Designing a nanobody against a Sphingomonas tail assembly chaperone

How does a protein grip a surface where oily and charged side chains lie next to each other? Covering the oily ones frees them from water, while covering the charged ones takes away water that they need. A largely helical site on a tail assembly chaperone from Sphingomonas poses this problem.

The target sequence, possibly one domain of the protein, is: MLLSRDAILAAPIPTSDVEVPEWGGTVRIRALSARARVDLLDAIYANDAAHTAWKEDQALPEVEREGLPRVDLYEQAILTVIFGIVDENGDQMFSVADYDAFAELDYQTIVSLWQAMQEHARRDPESLKKNSAPARKGASSSGSLSRSAKR

Our starting binder is a nanobody (VHH): EVQVVESGGGLVQPGGSLRLSCAASGFDFSDIGIAVGWYRQAPGNQHERVAIIGYSGKTYYPDSVKGRFTISRDNAKNTGYLQMNSLKSEDTAVYYCATKYLGEDGKMTDYWGQGTQVTVSS

Residues are numbered sequentially along each chain, not by an antibody scheme, and the binding loops are called CDR1, CDR2 and CDR3. Every structure here is predicted, and every verdict on binding is computed from those structures, not measured. Each variant is compared with the baseline, the best design so far.

Can you tell me whether Leu102→Glu, in CDR3, affects binding? It seems to: predicted binding weakens greatly. The binder's leucine nestles among target Leu32, Arg37, Leu40 and Leu41, with a backbone hydrogen bond to Arg37. With glutamate, the binder cannot be placed reliably. Burying a charge among leucines probably costs more than the nearby arginine can repay, and we keep leucine.

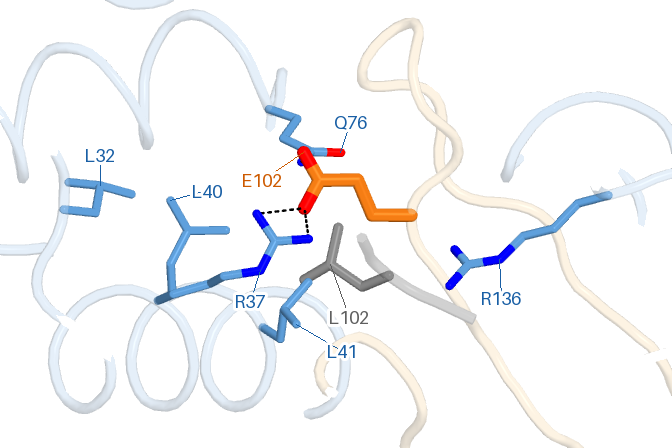
Leu102→Glu, with the old side chain gray, the new one orange, and target residues including Leu32, Arg37, Leu40 and Leu41 blue. The close-ups each come from a single predicted structure, whose polar contacts are dashed; the discussion ignores those that don't recur across predictions.

Would you expect Ile32→Pro, in CDR1, to help the binder engage the target? Yes, it is predicted to help a great deal. Isoleucine touches target Ala34 and Val38, and proline keeps only Ala34. But the binder shifts: its Tyr55 now covers Val38, its Lys58 leans on target Asp42, and its Gly106 moves a backbone hydrogen bond from target Trp114 to Gln76. Proline restricts the backbone and may favor a loop shape that seats better. This variant becomes the baseline.

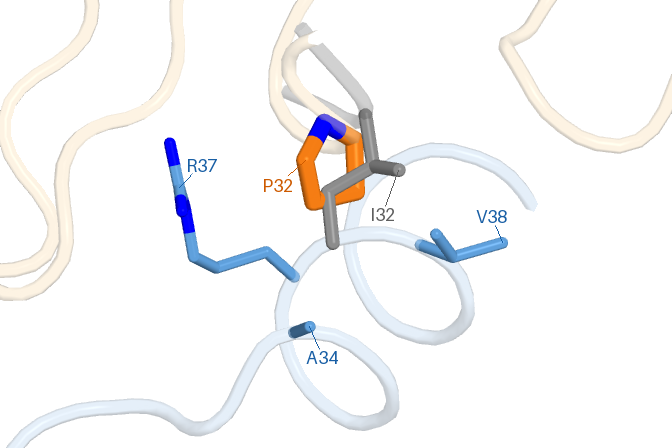
Ile32→Pro beside target Ala34, Arg37 and Val38.

True or false: Leu102→Val would cost the binder some binding? False; predicted binding is retained. The shorter valine loses target Leu40 but still meets Arg37 and Leu41 and preserves the backbone hydrogen bond. As the pose adjusts, other contacts come and go. A smaller nonpolar residue apparently suffices, but with no gain, leucine stays.

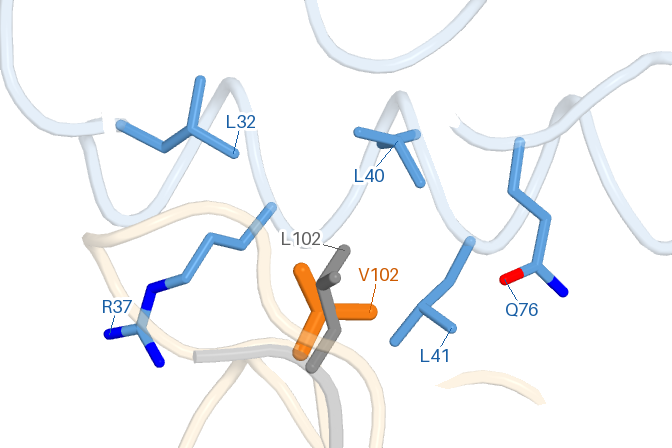
Leu102→Val among target Leu32, Arg37, Leu40 and Leu41.

Does Pro32→Glu strengthen binding? No, modelled binding gets weaker. Glutamate reaches target Val38 as well as Ala34, just as isoleucine does, while the binder moves and its Trp112 leaves target Ser148 and Ala149. Both residues that reach Val38 fare worse than proline, which suggests that loop shape matters more here than reach. Proline stays.

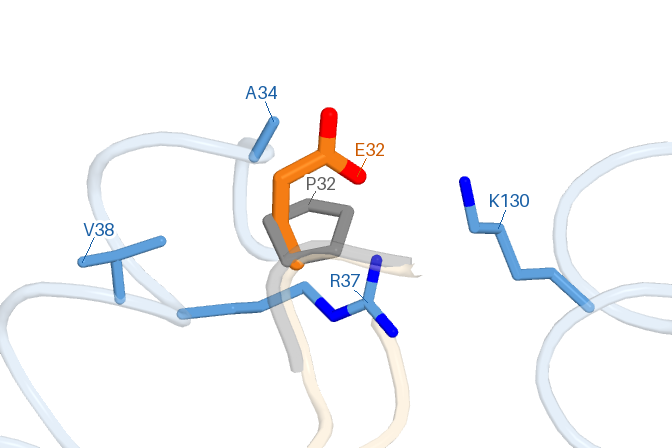
Pro32→Glu near target Ala34, Arg37 and Val38, with the old binder laid onto the new pose.

Can you tell me whether Met108→Phe, in CDR3, makes a difference? It seems to: predicted binding improves. Methionine lies against target Leu41 and Gln76, and the ring extends that contact to Leu40 and Ile44, probably filling this nonpolar patch more fully. In the shifted pose, binder Arg49 hydrogen-bonds to target Thr52, binder Lys100 meets Leu41, and the Gly106 backbone bond returns to target Trp114, although binder Lys58 loses its salt bridge to target Asp42. Phe108 joins Pro32 in the baseline.

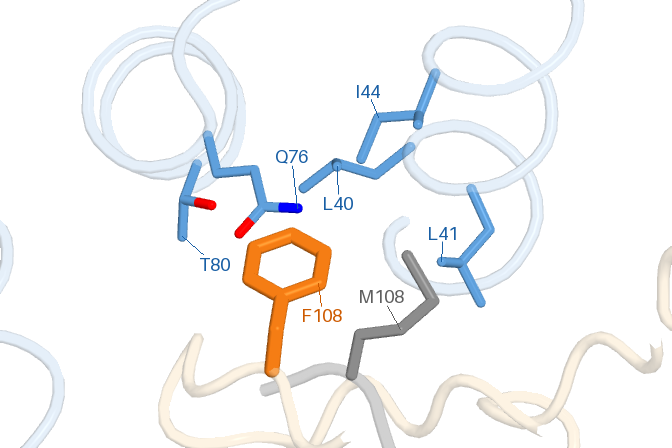
Met108→Phe with target Leu40, Leu41, Ile44 and Gln76.

Would you expect Phe108→Gln to help? No, it is expected to hinder engagement. Glutamine only grazes target Ile44, Tyr45 and Gln76, and gives up Leu40 and Leu41. A polar amide is likely a poor cover for these leucines, and new backbone hydrogen bonds from binder Asp105 and Gly106 do not appear to compensate. We keep the ring.

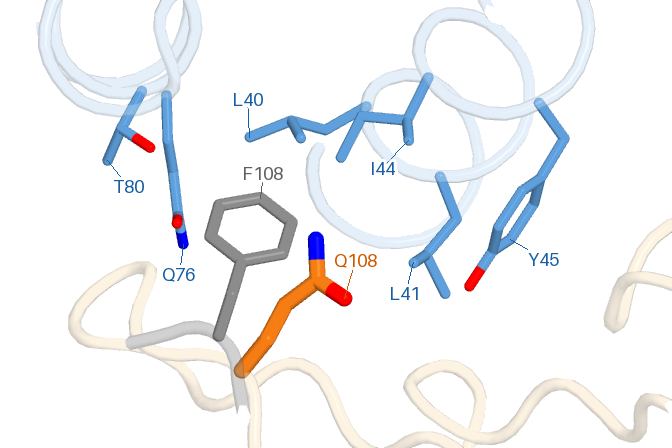
Phe108→Gln with target Leu40, Leu41, Ile44, Tyr45 and Gln76.

True or false: Leu102→Glu would cost binding now that Pro32 and Phe108 are in place? True, predicted binding falls sharply. Leucine holds target Leu32, Arg37, Leu40 and Leu41, whereas glutamate again yields no dependable arrangement of the complex. Gains elsewhere seem unable to pay for a charge here, so the baseline stands.

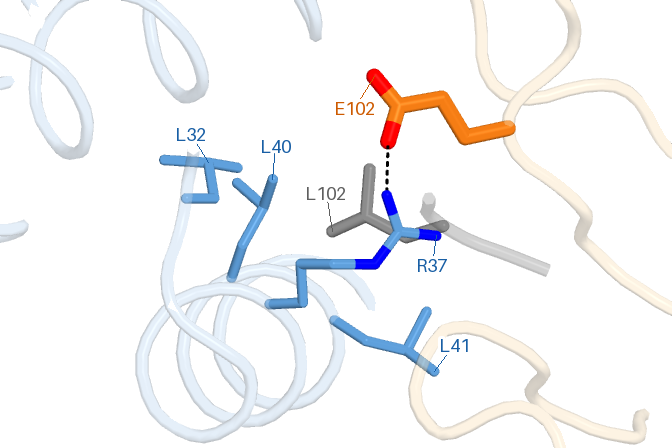
Leu102→Glu with target Leu32, Arg37, Leu40 and Leu41.

Does Phe108→Lys tighten the binder's hold? No, computed binding gets far weaker. Lysine keeps target Gln76 but loses Leu40, Leu41 and Ile44, and the contacts elsewhere change much as they do with glutamine. The heavier penalty may therefore come from bringing a full charge to a nonpolar patch. Phenylalanine remains.

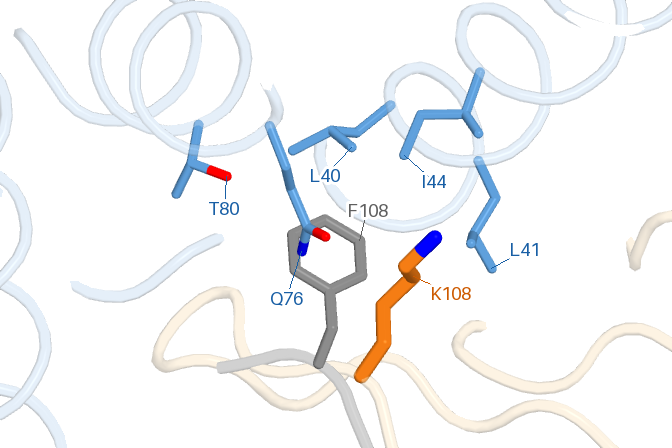
Phe108→Lys with target Leu40, Leu41, Ile44 and Gln76.

Can you tell me whether Leu102→Trp affects binding? It seems to: predicted binding weakens drastically. Leucine's fit among target Leu32, Arg37, Leu40 and Leu41 gives way to a complex too uncertain to read. Since valine is tolerated, the likely trouble is bulk: being hydrophobic is of little use if the side chain has no room. We stay with leucine.

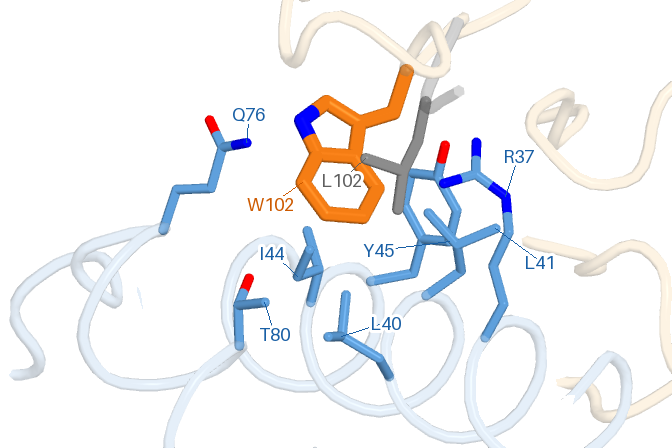
Leu102→Trp near target Arg37, Leu40, Leu41 and Ile44.

Would you expect Tyr101→Trp, in CDR3, to help? No, modelled engagement seems unaffected. Tyrosine hydrogen-bonds to target Arg37 and Arg136 and rests against the latter, while tryptophan merely brushes Arg37. The contacts do not explain why this loss goes unpunished, though such bonds may be worth little where water can replace them. Tyrosine stays.

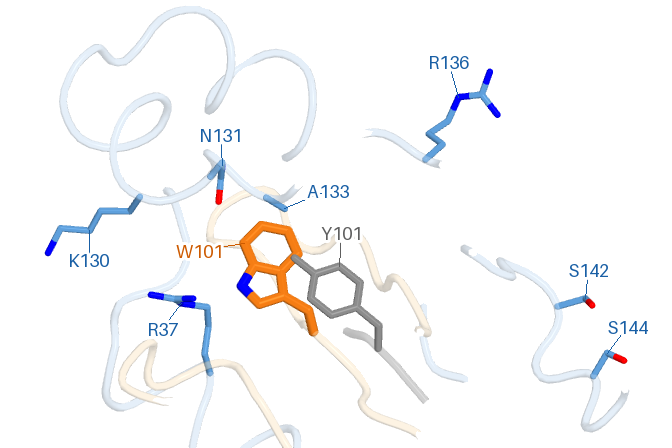
Tyr101→Trp with target residues including Arg37 and Arg136.

True or false: Phe108→Ile would cost some binding? True, the prediction is a loss. Isoleucine retains only target Gln76, and as the binder shifts, its Tyr60 leaves target Ala49. Although nonpolar, this short, branched side chain seems unable to span target Leu40, Leu41 and Ile44 as the ring does. The baseline is unchanged.

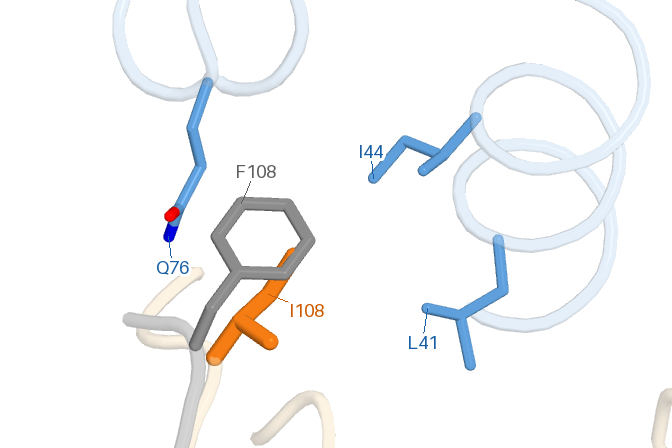
Phe108→Ile near target Leu41, Ile44 and Gln76, with the old binder superimposed on the new pose.

Does Leu102→Val strengthen binding with Phe108 present? No, predicted binding stays about the same. Valine loses target Leu32 but holds Arg37, Leu40 and Leu41, along with the backbone hydrogen bond to Arg37. That appears to be enough for this position, though we carry leucine forward.

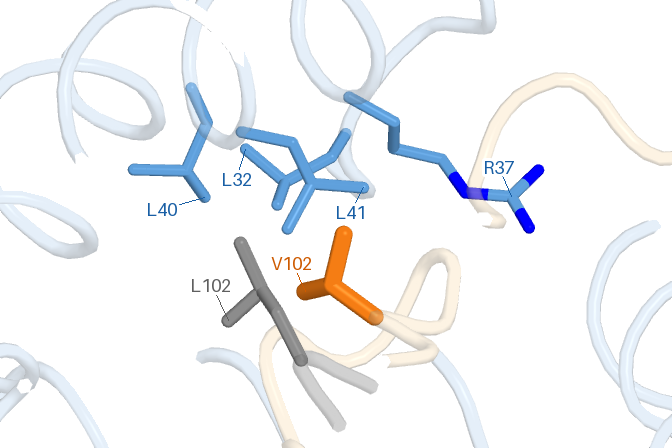
Leu102→Val beside target Leu32, Arg37, Leu40 and Leu41.

Can you tell me whether Phe27→Leu, in CDR1, affects binding? In the prediction, it doesn't appear to. Neither side chain makes a lasting contact with the target, so there is presumably little to gain or lose. The mutation is not kept.

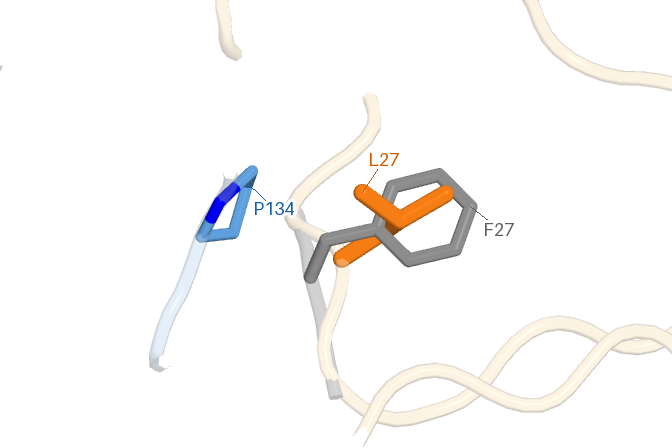
Phe27→Leu with target Pro134, the old binder laid onto the new pose.

Would you expect Asp31→Met, also in CDR1, to help? No, it is predicted to hinder engagement severely. Aspartate forms a salt bridge with target Arg37, whereas neutral methionine finds no stable partner, and the pose shifts. Because CDR3 also engages this arginine, the charge pair may help to anchor both loops. Aspartate stays.

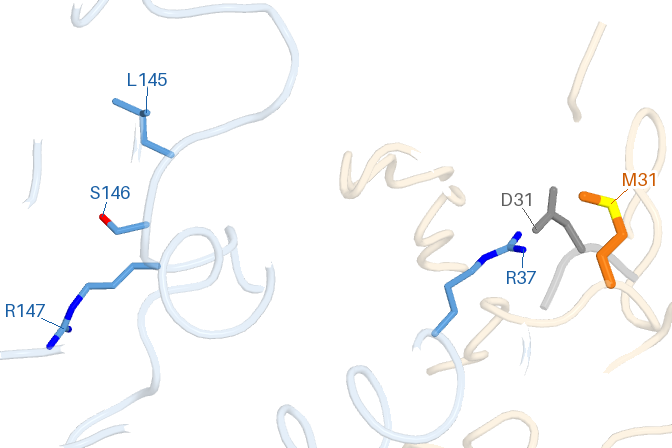
Asp31→Met with target Arg37, Leu145, Ser146 and Arg147.

True or false: Ile52→Val, in CDR2, would cost some binding? False; computed binding is retained. Both side chains rest on target Tyr45 despite a shift in pose, so isoleucine's extra carbon seems dispensable. With nothing gained, the baseline keeps isoleucine.

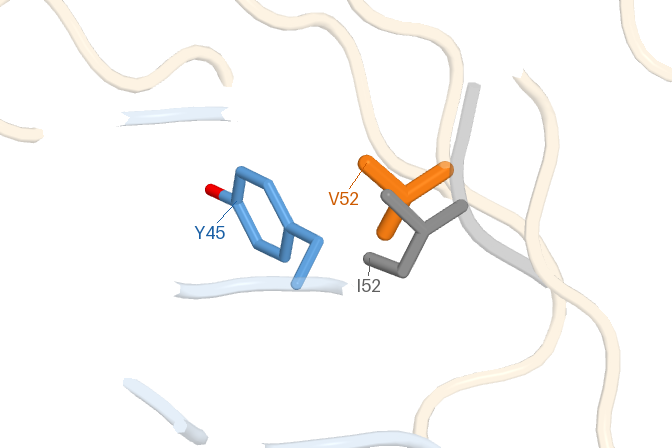
Ile52→Val beside target Tyr45.

Does Tyr60→Phe, in CDR2, strengthen binding? No, predicted binding is about the same. Removing the hydroxyl ends a hydrogen bond to the backbone of target Asp42, and the contact with Ala49 goes too, but the ring still lies on target Tyr45 and Ala46. The ring may be the useful part. We leave tyrosine in place.

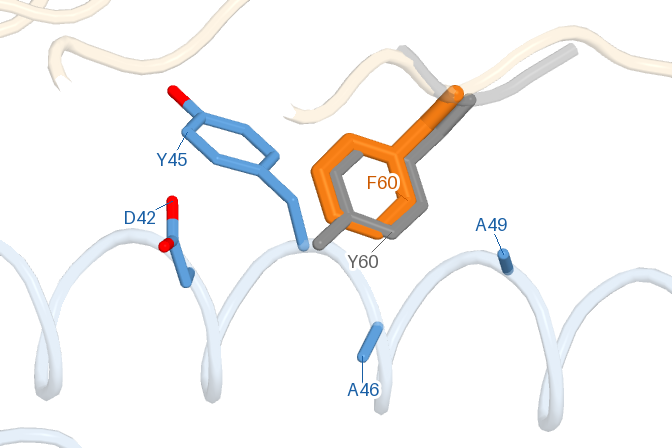
Tyr60→Phe with target Asp42, Tyr45, Ala46 and Ala49.

Can you tell me whether Phe108→Leu changes binding? It seems to: modelled binding weakens. Leucine misses target Leu40 and only skims Leu41, Ile44 and Gln76, though binder Gly106 gains a backbone hydrogen bond to Gln76. Like methionine and isoleucine, it probably lacks the broad, flat surface that suits this patch. Phenylalanine is kept.

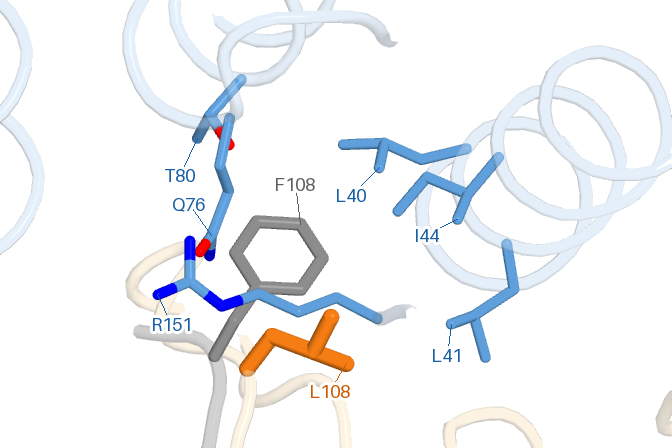
Phe108→Leu with target Leu40, Leu41, Ile44 and Gln76.

The best design overall is Ile32→Pro + Met108→Phe, which has a confidently modelled interface and is predicted to bind far better than the start. Its sequence is: EVQVVESGGGLVQPGGSLRLSCAASGFDFSDPGIAVGWYRQAPGNQHERVAIIGYSGKTYYPDSVKGRFTISRDNAKNTGYLQMNSLKSEDTAVYYCATKYLGEDGKFTDYWGQGTQVTVSS

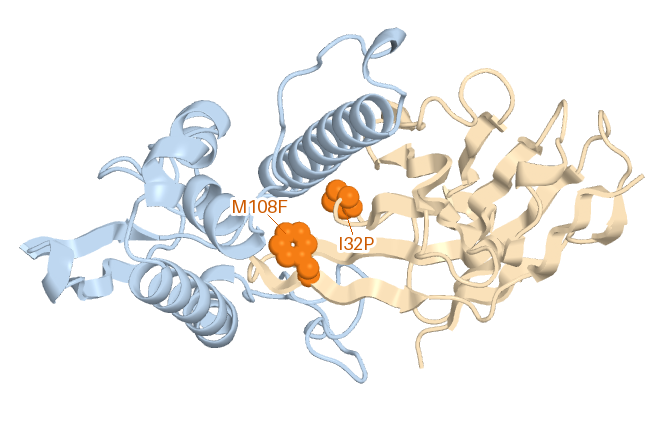
The whole final complex, with the target pale blue, the binder pale orange, and the side chains from Ile32→Pro + Met108→Phe as orange spheres.

So what does this target want from a binder? The predictions favor nonpolar CDR3 side chains sized to fit the patch around target Leu40, Leu41 and Ile44. At binder position 102 that means leucine or valine, avoiding glutamate's charge and tryptophan's bulk. At 108 it means phenylalanine, since methionine, isoleucine, leucine and glutamine all fall short, and lysine falls far short.

In CDR1, the predictions favor Asp31 to pair with target Arg37, and Pro32, probably to shape the loop. They are more forgiving at binder positions 27, 52, 60 and 101, although only conservative mutations are tested there. The favored binder covers the oily patch with well-fitted hydrocarbon, keeps charge out of positions 102 and 108, and offers an acid to the arginine beside it.